User: The target is a bacterial 5-formyltetrahydrofolate cyclo-ligase, an enzyme of folate metabolism. Which part of it does this 70-residue minibinder cover?

Target: MSEKHELRSAARARRKGLAEADPMAAQRAADHAEALPPGQVVALYSAMGSELDAEALAVALEAAGRRLCLPVVLERDAPMIFRAWSPGEPLEMDAAGCPAPLPLAEVLEPDLIITPLLAFDASGGRLGQGGGFYDRTFAARPDVIRIGFAYAGQTVEVMSLEAHDMRLHGVLTEAGYQAF

Starting binder: NIKERMRLISSLYTAMSKFVSLNKILKKEGSENSKKIIEVLKKRAEKILKNAKELNSPELIDFVKEFIES

Reply: The site spans target helices carrying M24, D31 and the stretch from E55 to A63, plus a loop running from S86 to L91, followed by E92. All structures and binding effects here are predicted, not measured. Each step is compared with the parent, the best design so far.

User: What do the binder mutations E4→R and L26→F do?

Reply: The pair scores above the start and becomes the parent. Both sit in helix 1, and neither old residue has a steady target contact. R4 lies against target E92 and forms a salt bridge with it, while F26 only grazes target D31. The charge pairing may explain the gain, but the mutations are not tested separately.

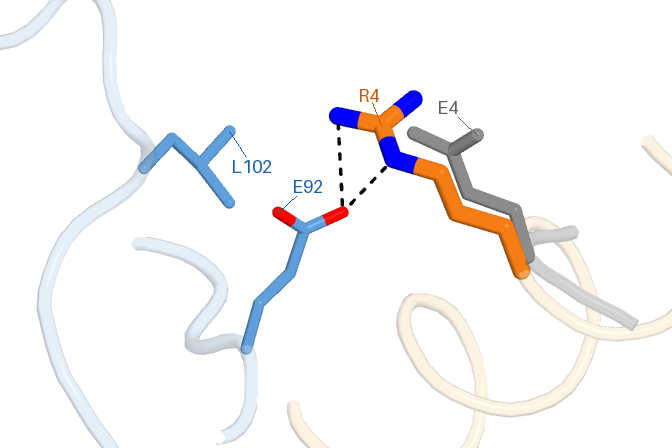
E4→R near target E92 and L102, with the old side chain gray, the new one orange and target residues blue. The close-ups each come from a single predicted structure, whose polar contacts are dashed; the discussion ignores those that don't recur across predictions.

User: What about L8→F?

Reply: It scores far below the parent. Binder L8 rests against target E92, and with phenylalanine there is no reliable predicted arrangement of the complex. The ring may be too bulky here, so leucine stays.

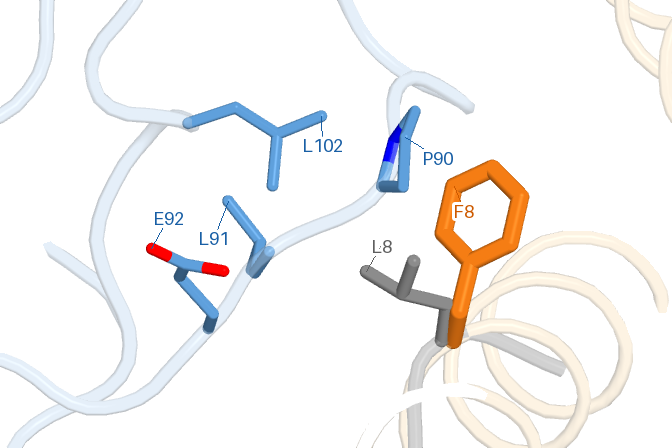
L8→F with target P90, L91, E92 and L102.

User: And S11→F, L12→N and R44→H together?

Reply: This step lands far below the parent. In the parent, binder S11 hydrogen-bonds to the backbone of target L91, and binder L12 touches target P90. R44, in binder helix 2, forms a salt bridge with target E62, hydrogen-bonds to S86 and lies along S86 and P87. The variant cannot be placed confidently, and no single mutation can be blamed.

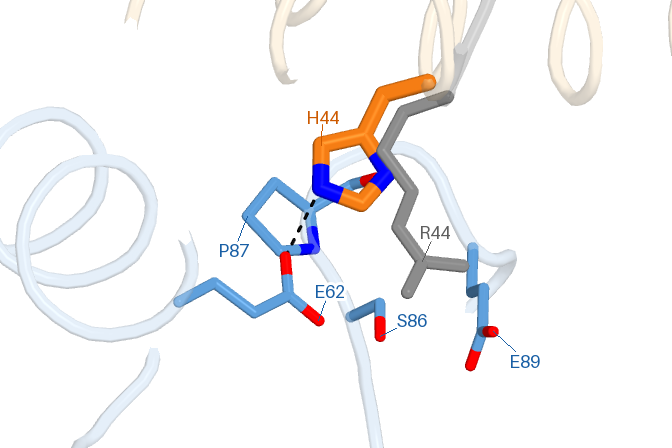
R44→H with target E62, S86, P87 and E89.

User: How does F19→M fare?

Reply: It scores far below the parent. Binder F19 covers P87 and G88 in the target loop, whereas methionine leaves the binding mode uncertain. A flat ring probably suits this proline and glycine surface better than a flexible chain.

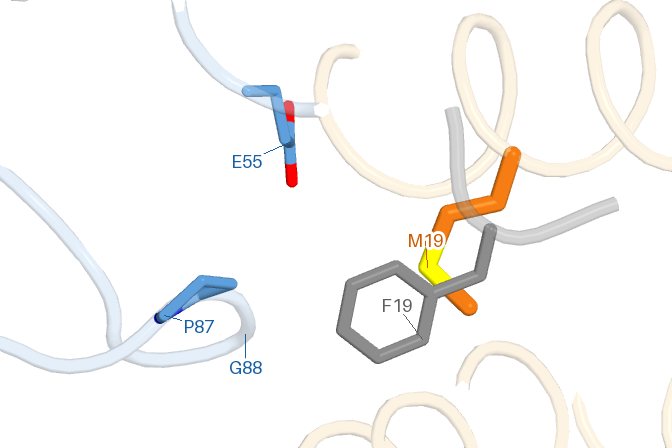
F19→M with target E55, P87 and G88.

User: What happens with L12→E, K36→I and L41→A?

Reply: Together they fall far below the parent. Binder L12 touches target P90, binder L41 touches target V59, and binder K36 has no steady partner. The variant has no dependable placement. Charging one nonpolar contact and shrinking another could each contribute.

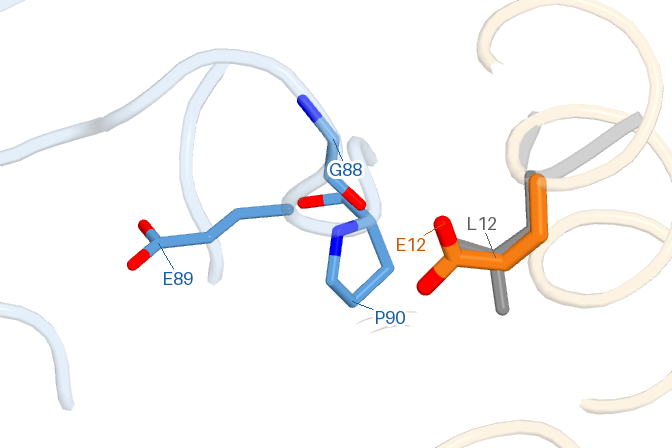
L12→E, overlaid on the parent's pose, with target G88, E89 and P90.

User: And K43→R in helix 2?

Reply: That scores above the parent and is kept. Neither lysine nor arginine contacts the target steadily at this step, so the contacts do not explain the gain.

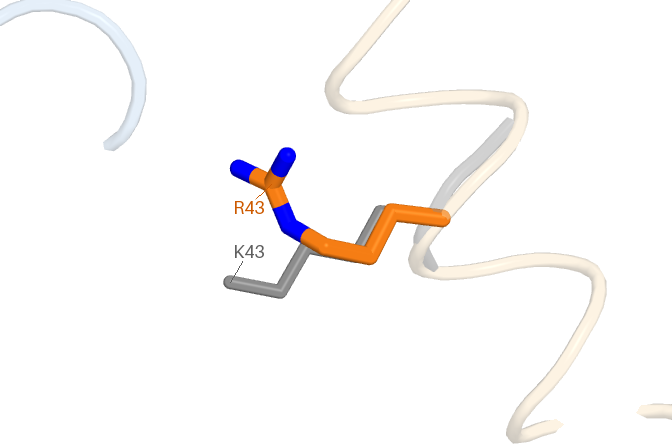
K43→R, with no target residue near enough to draw.

User: What do L12→E, K18→I and L41→I give?

Reply: A design that scores far below the parent. Binder K18 forms a salt bridge with target D53 and leans on E55, and isoleucine cannot supply that charge. The leucines facing target P90 and V59 change too, and without a reliable complex the cause stays open.

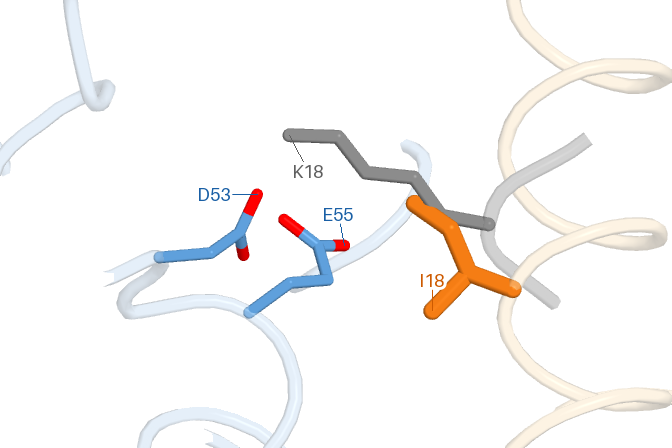
K18→I with target D53 and E55.

User: How about S11→Q?

Reply: Glutamine scores above the parent and is carried forward. It keeps the hydrogen bond to the backbone of target L91 and also rests against that residue, probably thanks to its longer reach. Nearby, binder L8 shifts from target E92 to P90, while binder R4 and L12 lose their packing against target E92 and P90, respectively.

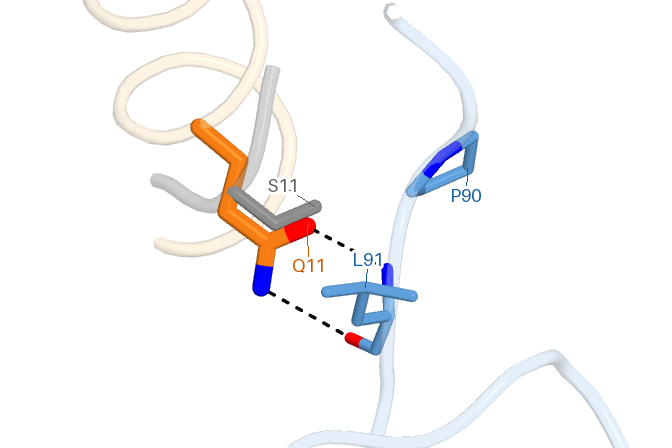
S11→Q with target P90 and L91.

User: What does L8→S do?

Reply: It scores below the parent. Serine loses the leucine's contact with target P90, and binder Q11 stops resting against target L91. Taken with the phenylalanine result, this suggests that position 8 suits a medium-sized nonpolar side chain.

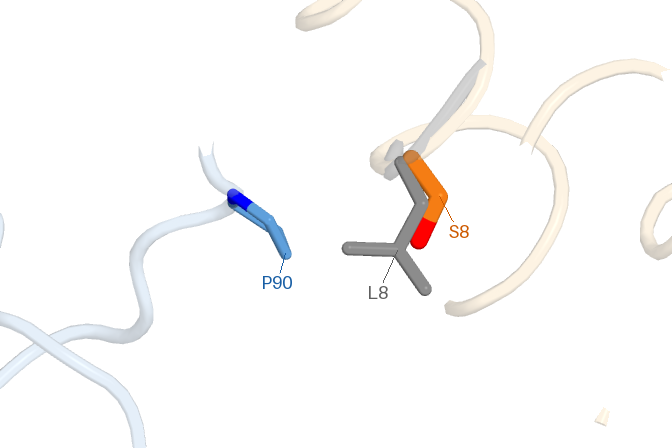
L8→S with target P90.

User: And L22→Y?

Reply: This mutation comes in far below the parent. L22, in binder helix 1, sits against target A56, and the tyrosine variant cannot be positioned with confidence. There may be too little room for a large ring with a polar tip.

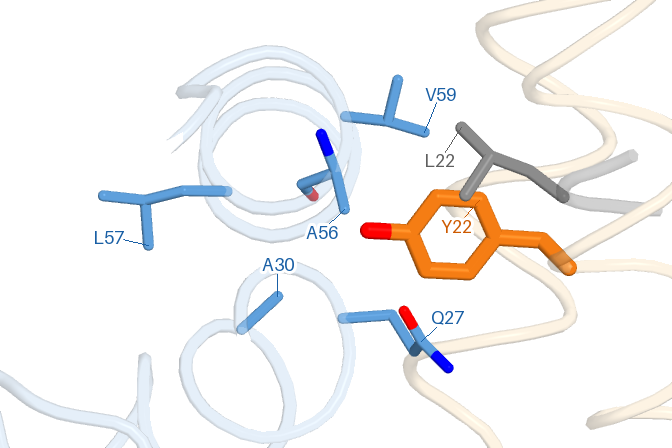
L22→Y, overlaid on the parent's pose, with target Q27, A30, A56, L57 and V59.

User: What about Q11→F with K18→N?

Reply: The pair scores below the parent. Binder F11 still touches target L91, but its side chain cannot make the hydrogen bond. Binder N18 loses the salt bridge to target D53 and only brushes E55. Either loss could matter.

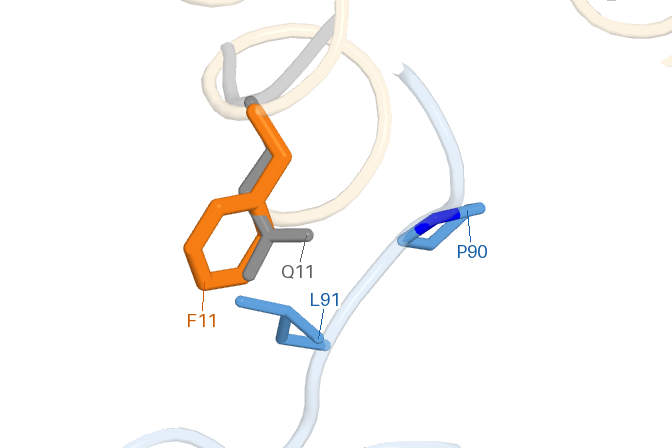
Q11→F with target P90 and L91.

User: How do K18→Y and E29→K fare?

Reply: They score far below the parent. The step removes binder E29 from beside the like-charged target D31, but also takes away the lysine that pairs with target D53. No trustworthy complex emerges. Every variant replacing binder K18 has fallen, which hints that it matters, though it is never changed alone.

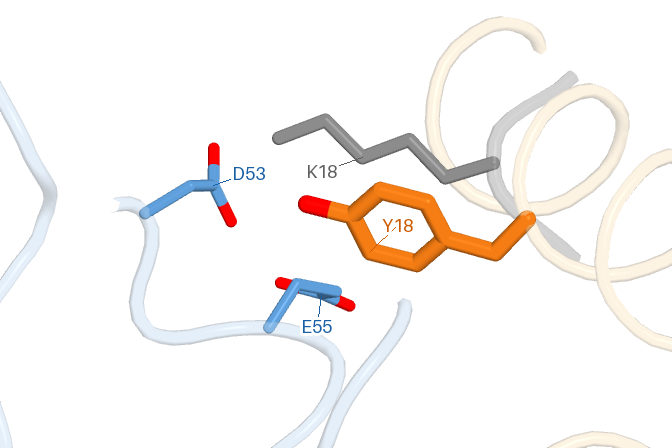
K18→Y, overlaid on the parent's pose, with target D53 and E55.

User: What happens with I37→Y in helix 2?

Reply: It scores above the parent and takes its place. Tyrosine keeps the isoleucine's contacts with target V59 and A60 and reaches A63, plausibly covering this nonpolar patch more fully. Elsewhere, binder Q11 moves its packing from target L91 to P90, and binder F19 and F26 gain target G88 and V59, respectively. Binder K18 loses its bridge to target D53, and binder L41 loses target V59.

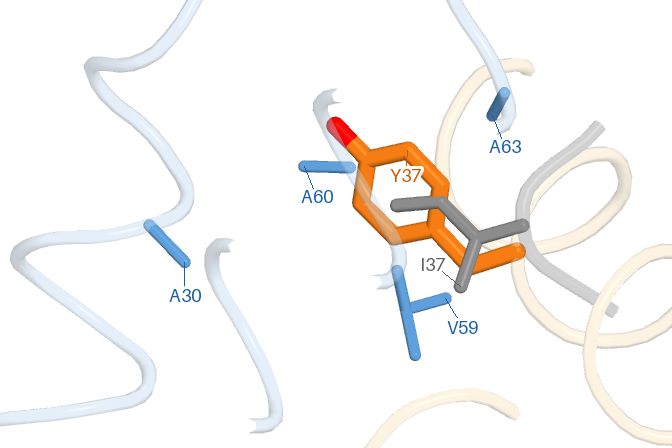
I37→Y with target A30, V59, A60 and A63.

User: And Y37→R at the same position?

Reply: Arginine scores far below the parent, so tyrosine stays. Binder R37 still touches target V59 and A60, and adds salt bridges to D31 and E34 and a hydrogen bond to the A30 backbone, but it loses A63. Binder K18, L41 and I48 regain contacts, while binder F19 loses target G88 and binder N33 loses a hydrogen bond to target E34. The new polar contacts may not repay the cost of laying a charged side chain over a nonpolar patch.

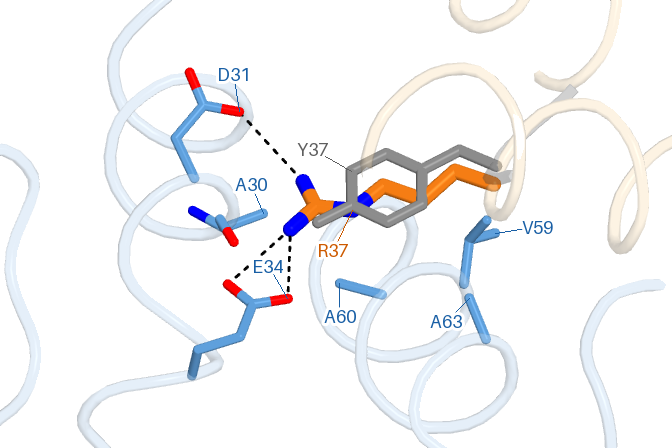
Y37→R with target A30, D31, E34, V59, A60 and A63.

User: What do R7→F, L12→Y and E29→K do?

Reply: The combination scores above the parent and is kept. Binder F7 lies against target E92, where arginine had no steady contact. Binder Y12 rests on target P90, whereas leucine only grazed G88. Binder K29 turns a like-charge encounter with target D31 into a salt bridge, and binder I48 gains target G88. Any of these could help. E29→K also appears in the earlier failed pair, which points suspicion there toward K18→Y, although the parent differs.

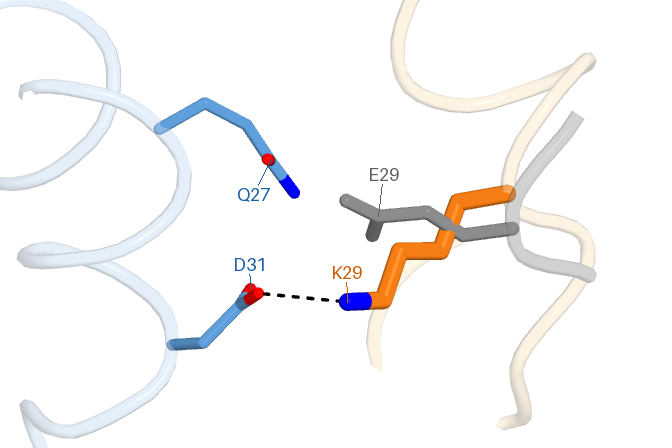
E29→K with target Q27 and D31.

User: Which design is best overall?

Reply: This one, which scores far above the start and has a confidently predicted interface. It carries E4→R, R7→F, S11→Q, L12→Y, L26→F, E29→K, I37→Y and K43→R.

Final binder: NIKRRMFLISQYYTAMSKFVSLNKIFKKKGSENSKKYIEVLKRRAEKILKNAKELNSPELIDFVKEFIES

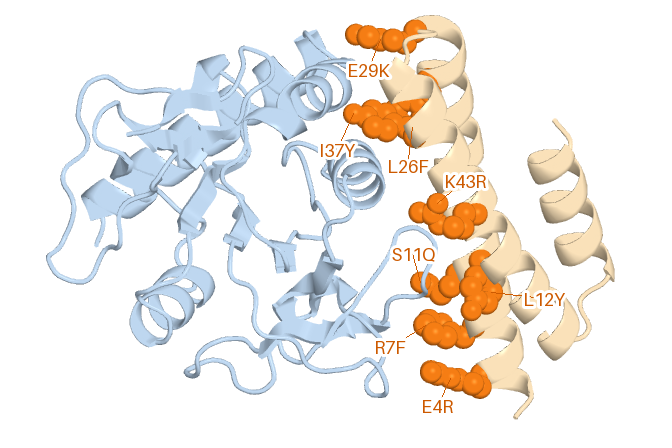
The final complex, with the target pale blue, the binder pale orange and side chains that differ from the start as orange spheres.

User: So what does this target want from a binder?

Reply: Along the target loop from P87 to L91, the predictions favor close packing plus a backbone hydrogen bond. Single mutations support leucine at binder position 8, glutamine at 11 and phenylalanine at 19. On the target's nonpolar helical patch of A56, V59, A60 and A63, they support binder L22 and Y37. Binder F7, Y12 and F26 add aromatic contacts, though each arrives with other mutations.

Around these surfaces, the predictions favor positive side chains facing the target's acids. In the final model, binder R4 pairs with target E92, K18 with target E55, K29 with target D31, and R43 and R44 with target E62. Of these, only R43 is tested alone.

They disfavor serine or phenylalanine at binder position 8, methionine at 19 and tyrosine at 22. Less certainly, they disfavor replacing K18, L41 or R44, phenylalanine at 11, and glutamate or asparagine at 12. At 37, they favor a ring covering the nonpolar patch over arginine, even with its extra salt bridges.